# Fitting a helical minibinder to a restriction endonuclease

The site posed a problem of mixed chemistry. On this restriction endonuclease from a Spirochaetales bacterium, nonpolar side chains lay beside glutamates, arginines and lysines, so a binder had to cover greasy surface while accommodating charges of both signs. All structures and effects on binding described here came from a structure prediction model, and none was measured.

Target sequence: MNFKADRFVEELYSAYELFLLKNGKADGSDVFLDKLYPLLVPMARARKEYDKQAYAFDVARLFEEKELVLKNGKRFQFGPSRNINKALRILDSTGREHFLATIRFF

Starting binder, 71 residues: DEDEEELEELLYNGTRLFIRLLKEAPGASRRALRKAVGEVRRFFDRYATDPESRRQAEDFLDFFEEFVEDQ

Structure prediction before any mutation:
């Protein structure tokens, strides 16, 4: 299956917007990645089984594309966390672990 | 797979429609949210014509109904 970071980031941004609307949060707020996963699942149903491992893989691939810009011109930034219970564990292209807690779009 | 990509695009477009309607609705009333779900349902009724797409659209609408009820 060919992963396309530009498609994934648009879907993730849609999940981010749903979170902001549901929770009354300001545009540009940091949102925990673990809160966005359930909001992605409906869009990802075409991928049959979209579990948290698949999500972590997609986020890891997006992490490698930090200069990607959304169609609306927004950019994104991941935030680390000292509380690993709320962080998503990903592996980069060299096999190194990263703990990403949040994302924001601006 | 072209069918998988078409379904994913359909579900994404339904999500974008829902978000747009929520942003245009005055306040976050349950009535406005239910109306938005109704509009997304009509979108899927028009464009999700094969059995697999229909099944996935119904599962997708269940998500939005739960989203509304959690308000």
């Amino acid at each position: 299956m060919n992963f396309k970071a530009d498609r994934f980031v648009e879907e993730l941004y849609s999940a981010y917007e749903l979170f902001l609307l549901k929770n009354g949060k300001a545009d540009g707020s940091d949102v925990f990645l673990d809160k966005l996963y359930p909001l992605l699942v409906p869009m990802a149903r075409a991928r049959k089984e979209y579990d948290k491992q698949a999500y972590a893989f997609d986020v890891a691939r997006l992490f490698e594309e930090k200069e990607l810009v959304l169609k609306n011109g927004k950019r994104f930034q991941f935030g680390p966390s000292r509380n690993i219970n709320k962080a998503l564990r990903i592996l980069d292209s060299t096999g190194r672990e990263h703990f990403l807690a949040t994302i924001r779009f601006f | 797979d072209e069918d998988e990509e078409e379904l994913e695009e359909l579900l994404y477009n339904g999500t974008r429609l829902f978000i747009r309607l929520l942003k245009e609705a005055p306040g976050a009333s349950r009535r406005a949210l239910r109306k938005a779900v109704g509009e997304v349902r009509r979108f899927f009724d028009r464009y999700a014509t094969d059995p697999e797409s229909r099944r996935q659209a119904e599962d997708f609408l269940d998500f939005f109904e739960e989203f509304v009820e959690d308000q």

The binder's first helix ran from target Arg7 past Glu11 and Glu17 to Leu21. Its third helix lay against target Leu18, Lys22, Leu39 and the Pro42–Met43 loop. Each step tested a mutation on the working design, meaning the best so far.

## Step 1: p.Ile19Leu

By the model's reckoning, p.Ile19Leu made a weaker binder than the working design. Both residues packed from the first helix against target Ser14, Glu17 and Leu18, so the contacts did not explain the loss. Isoleucine, branched nearer the backbone, may have fitted more snugly.

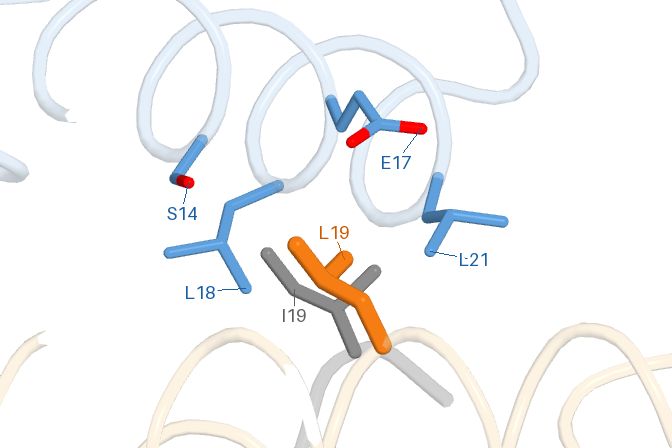
The p.Ile19Leu mutation near target Ser14, Glu17, Leu18 and Leu21, with the old side chain gray, the new one orange and target residues blue. These views use one predicted model apiece and draw its polar contacts as dashes; the description keeps to bonds found in a majority of the models.

## Step 2: p.Arg55Glu

The binder was altered by p.Arg55Glu, and its predicted grip stayed about the same. Neither residue at this third-helix position touched the target steadily, which probably made the charge reversal harmless. Elsewhere, binder Asp59 gained a salt bridge to target Arg45.

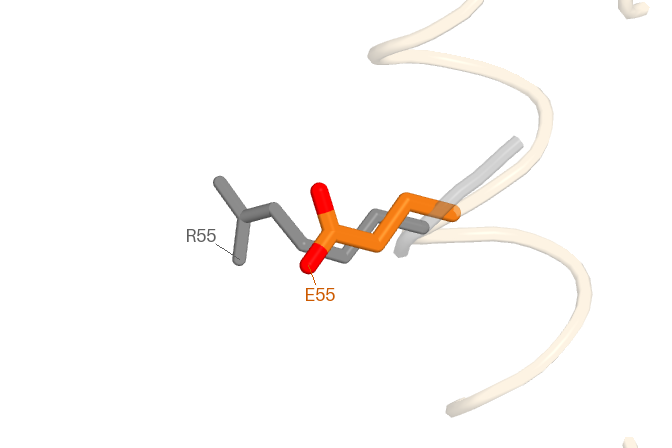
The p.Arg55Glu mutation, with no target residue close enough to draw.

## Step 3: p.Glu8Gln

The p.Glu8Gln variant's modelled grip was no tighter or looser than before. In the first helix, Glu8 had formed salt bridges with target Arg7 and Arg47 but sat near the like-charged Glu11. Neutral glutamine hydrogen-bonded to target Arg7 and the backbone of Ala44, also packing on that alanine. Gains and losses plausibly cancelled.

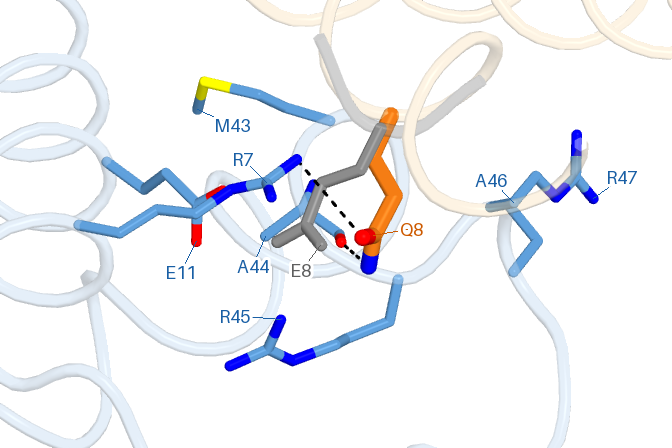
The p.Glu8Gln mutation among target Arg7, Glu11, Ala44 and Arg47.

## Step 4: p.Gln56Asp

For p.Gln56Asp, the predicted affinity declined. Old and new residues alike only grazed target Arg45 from the third helix, leaving no clear explanation in the contacts. Aspartate generally suits helices less well than glutamine, which may have contributed.

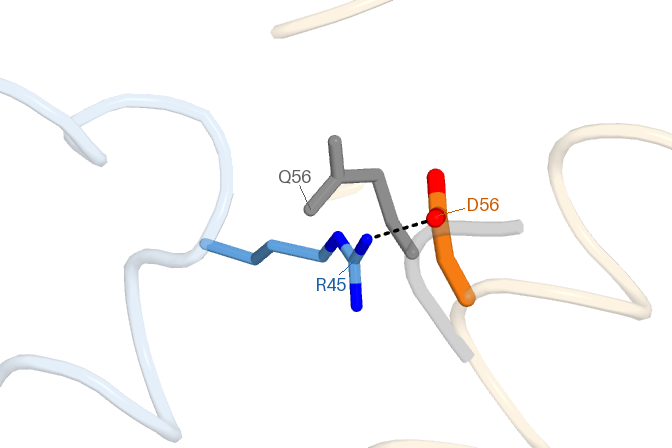
The p.Gln56Asp mutation beside target Arg45.

## Step 5: p.Phe67Leu

The p.Phe67Leu variant was predicted to show weaker binding than the working design. Late in the third helix, Phe67 had rested on target Leu18 and Lys22, whereas leucine reached only Lys22. The smaller side chain apparently left nonpolar surface uncovered.

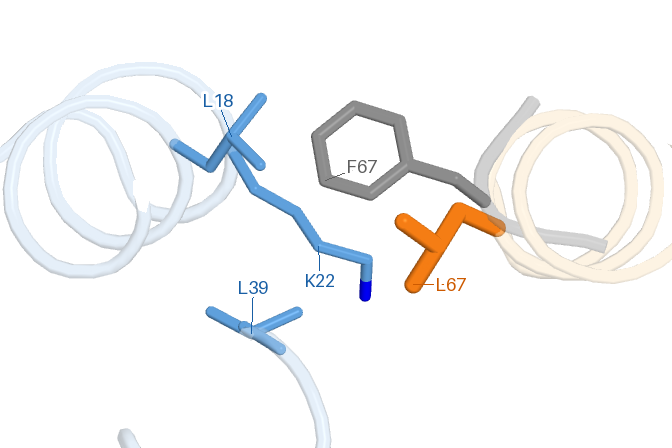
The p.Phe67Leu mutation near target Leu18, Lys22 and Leu39.

## Step 6: p.Glu4Asp

The model rated p.Glu4Asp about as good a binder as the working design. Near the start of the first helix, Glu4 had packed against target Ala46, which the shorter aspartate merely brushed. That contact seemed to matter little. The bridge from binder Asp59 to target Arg45 appeared here too.

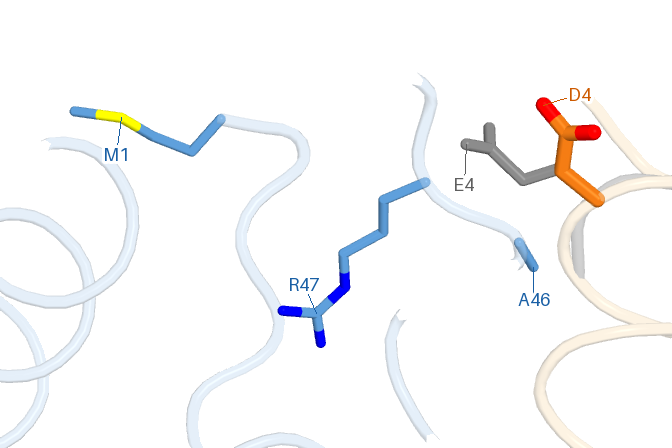
The p.Glu4Asp mutation near target Met1, Ala46 and Arg47.

## Step 7: p.Tyr12Val

Introducing p.Tyr12Val loosened the binder's predicted grip. Tyr12, in the first helix, had lain across target Glu10 and Glu11, but valine kept only Glu11. Glutamates have nonpolar stems beneath their charged tips, and the broad ring probably covered these better.

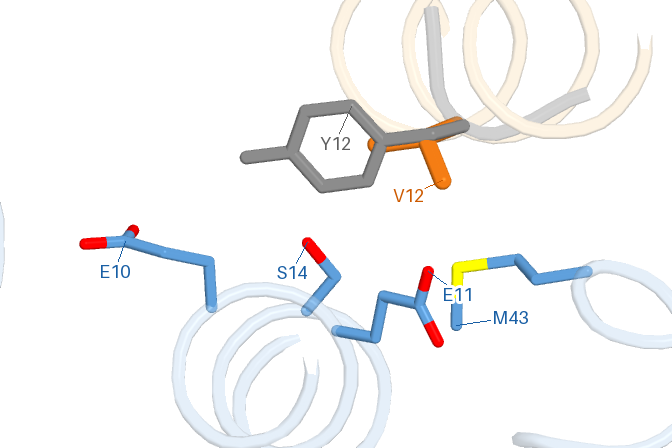
The p.Tyr12Val mutation near target Glu10, Glu11, Ser14 and Met43.

## Step 8: p.Leu11Met

The p.Leu11Met variant's computed grip was much as before. Leucine had packed from the first helix onto target Met43, while methionine only skimmed Pro42 and Met43. Meanwhile, binder Phe67 gained packing on target Leu39 and a backbone hydrogen bond to Lys22, perhaps compensating.

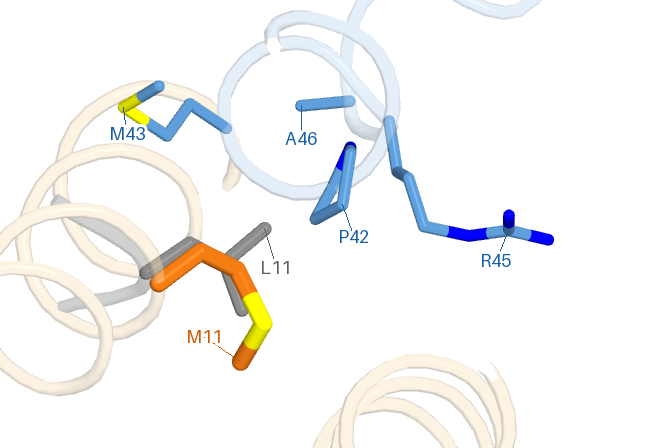
The p.Leu11Met mutation beside target Pro42 and Met43.

## Step 9: p.Glu8Ile

For p.Glu8Ile, the predicted affinity held steady. Isoleucine gave up the salt bridges to target Arg7 and Arg47, escaped the repulsion from Glu11 and packed on Ala46. Together with the glutamine result, this suggested that binder Glu8 had offered little net benefit.

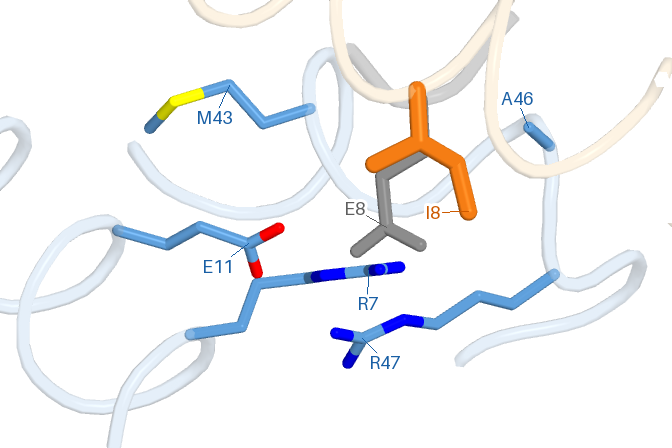
The p.Glu8Ile mutation among target Arg7, Glu11, Ala46 and Arg47.

## Step 10: p.Phe67Asn

The p.Phe67Asn variant was predicted to bind more weakly than the working design. Like leucine, asparagine kept the contact with target Lys22 and lost Leu18. Binder Asp70 also lost its salt bridge to Lys22. A small polar amide seemed a poor substitute for the ring.

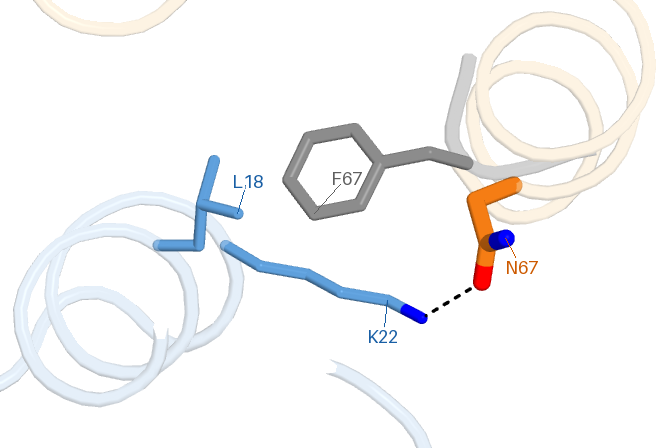
The p.Phe67Asn mutation near target Leu18 and Lys22.

## Step 11: p.Lys23Arg

By the model's estimate, p.Lys23Arg bound about as well as the working design. At the far end of the first helix, both residues paired with target Glu17 and packed on Leu21. Each supplied a positive tip on a long stem, apparently enough here.

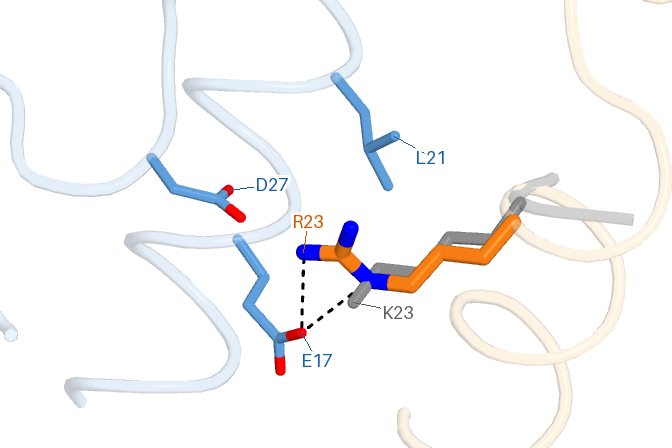
The p.Lys23Arg mutation near target Glu17, Leu21 and Asp27.

## Step 12: p.Leu7Ala

Trimming the first helix with p.Leu7Ala left the predicted grip essentially as it was. Leucine had packed on target Ala46, and alanine made no lasting contact. As at binder position 4, touching Ala46 appeared dispensable.

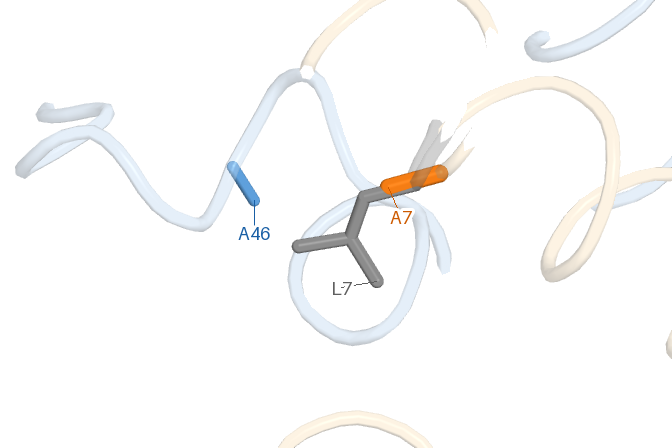
The p.Leu7Ala mutation beside target Ala46.

## Step 13: p.Glu5Tyr

The p.Glu5Tyr variant's modelled hold was about the same as before. Early in the first helix, Glu5 had only just reached target Arg7, and tyrosine found no steady partner. Binder Asp59 paired with target Arg45 and binder Phe67 packed on target Leu39, without evident benefit.

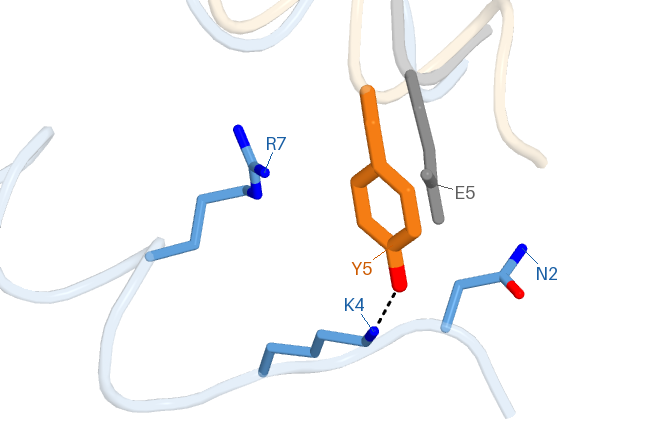
The p.Glu5Tyr mutation near target Asn2, Lys4 and Arg7.

## Step 14: p.Glu8Arg

For p.Glu8Arg, the predicted affinity improved. The salt bridges to target Arg7 and Arg47 gave way to like-charge proximity, although the new arginine also packed against Arg7. Repulsion from target Glu11 became a salt bridge. Elsewhere, binder Glu5 paired with target Arg7, and binder Asp59 with target Arg45.

Glutamine and isoleucine had removed the negative charge without helping, so the gain probably came from actually pairing with Glu11 while neighbouring binder glutamates satisfied Arg7. This variant became the working design.

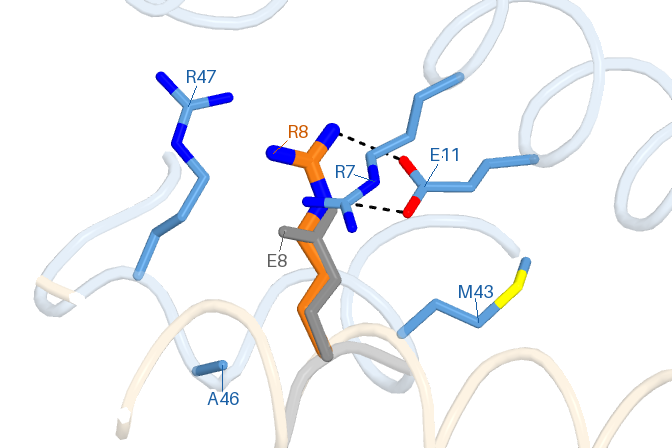
The p.Glu8Arg mutation among target Arg7, Glu11 and Arg47.

## Step 15: p.Phe67Lys

The p.Phe67Lys variant was expected to bind far more weakly than the new working design. Phenylalanine had covered target Leu18 and Lys22, but with lysine the model could not place the binder reliably, so new contacts could not be read. Losing the ring and putting a positive charge beside Lys22 were plausible causes.

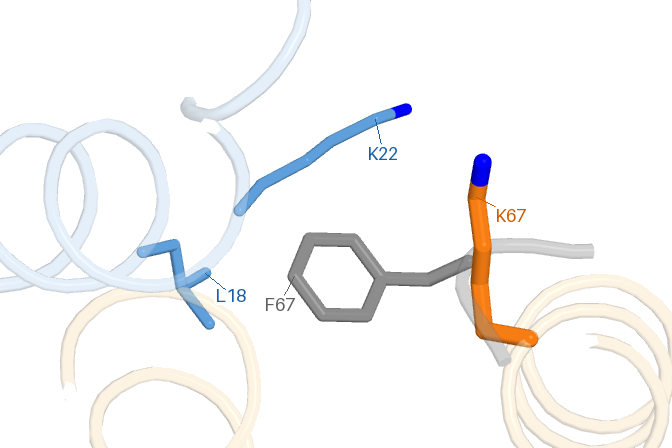
The p.Phe67Lys variant laid onto the earlier design's pose, near target Leu18 and Lys22.

## Step 16: p.Gln56Asp

By the model's reckoning, p.Gln56Asp, now alongside binder Arg8, made a far weaker binder than the working design. Glutamine had only grazed target Arg45, whereas aspartate bridged to it and packed on Met43. Binder Asp59 lost its own bridge to Arg45. That exchange did not readily explain so large a drop, and step 4 had shown a decline without it.

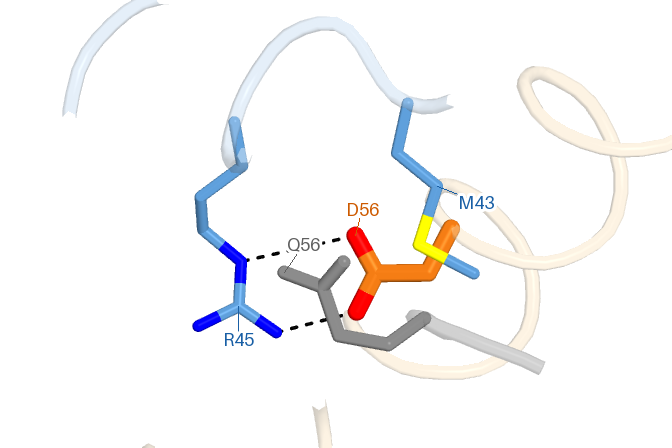
The p.Gln56Asp mutation near target Met43 and Arg45.

## Step 17: p.Glu5Asp

The binder was shortened at one side chain by p.Glu5Asp, and its computed grip was maintained. Aspartate kept glutamate's salt bridge to target Arg7 and added a hydrogen bond involving the backbone. Either acid seemed adequate.

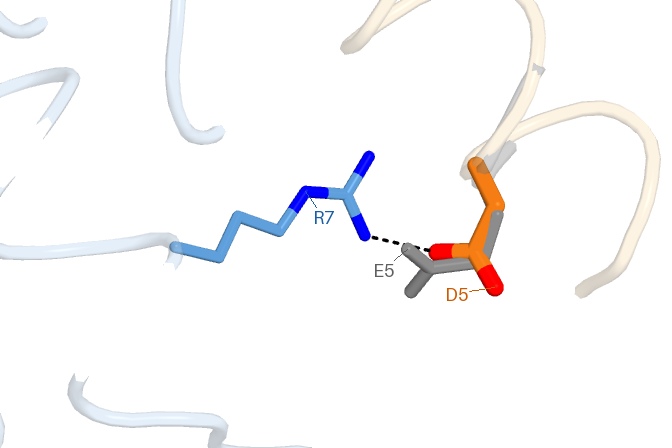
The p.Glu5Asp mutation beside target Arg7.

## Step 18: p.Glu52Asp

The p.Glu52Asp variant's predicted grip was neither tighter nor looser. Neither acid at this third-helix position engaged the target steadily, so there was probably little to disturb.

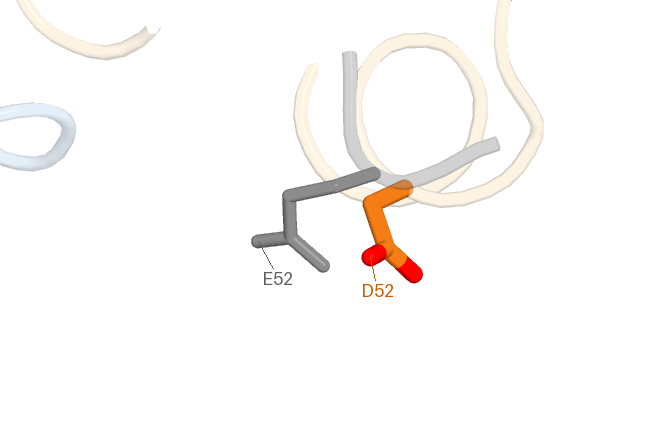
The p.Glu52Asp mutation, with no target residue within drawing range.

## Step 19: p.Phe60Ala

For p.Phe60Ala, the predicted affinity improved greatly. In the third helix, Phe60 had packed on target Pro42 and Met43, and alanine kept only Pro42. However, binder Phe63 now reached target Val41, and binder Phe64 settled on Pro42. The bulky ring may have held its neighbours away from the target.

The bridge from binder Asp59 to target Arg45 disappeared, suggesting that it had never been essential. This variant became the working design.

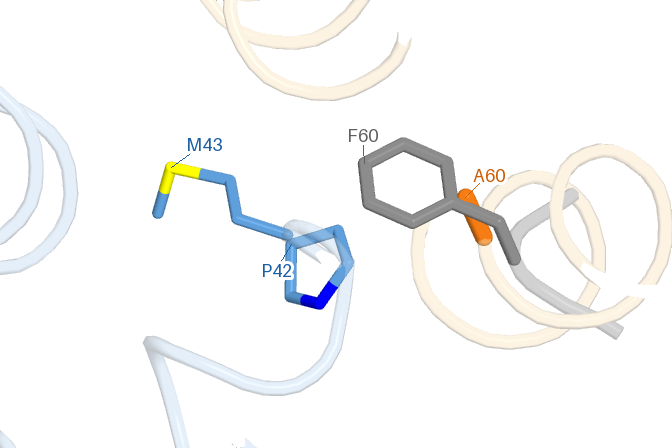
The p.Phe60Ala mutation beside target Pro42 and Met43.

## The final design: p.Glu8Arg/p.Phe60Ala

The best design carried only these two mutations. It was predicted to bind far better than the starting binder, with a confidently modelled interface.

Final sequence: DEDEEELRELLYNGTRLFIRLLKEAPGASRRALRKAVGEVRRFFDRYATDPESRRQAEDALDFFEEFVEDQ

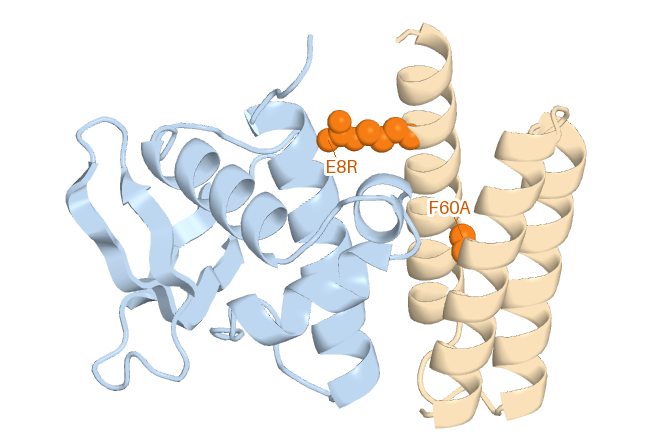
The final complex, with the target pale blue, the binder pale orange and the side chains that differ from the start as orange spheres.

## What this target wants from a binder

Along the first helix, the predictions favored arginine at binder position 8, pairing with target Glu11, while acids at 5 and 9 met target Arg7. They preferred tyrosine to valine at 12 and isoleucine to leucine at 19, and accepted lysine or arginine at 23, opposite target Glu17. Binder Leu11 covered target Met43, though methionine also served. Binder Thr15, Arg16, Phe18 and Leu22 completed this face but were never varied.

Along the third helix, the predictions favored little bulk at binder position 60, where alanine accompanied packing of Phe63 and Phe64 around target Val41 and Pro42. Position 67 did best with phenylalanine over target Leu18 and Lys22.

The choices to avoid, on these predictions, were leucine, asparagine and especially lysine at binder position 67, and aspartate at 56, even when it formed a salt bridge. Binder positions 4, 7, 52 and 55 tolerated the substitutions tried and appeared to contribute little to the interface.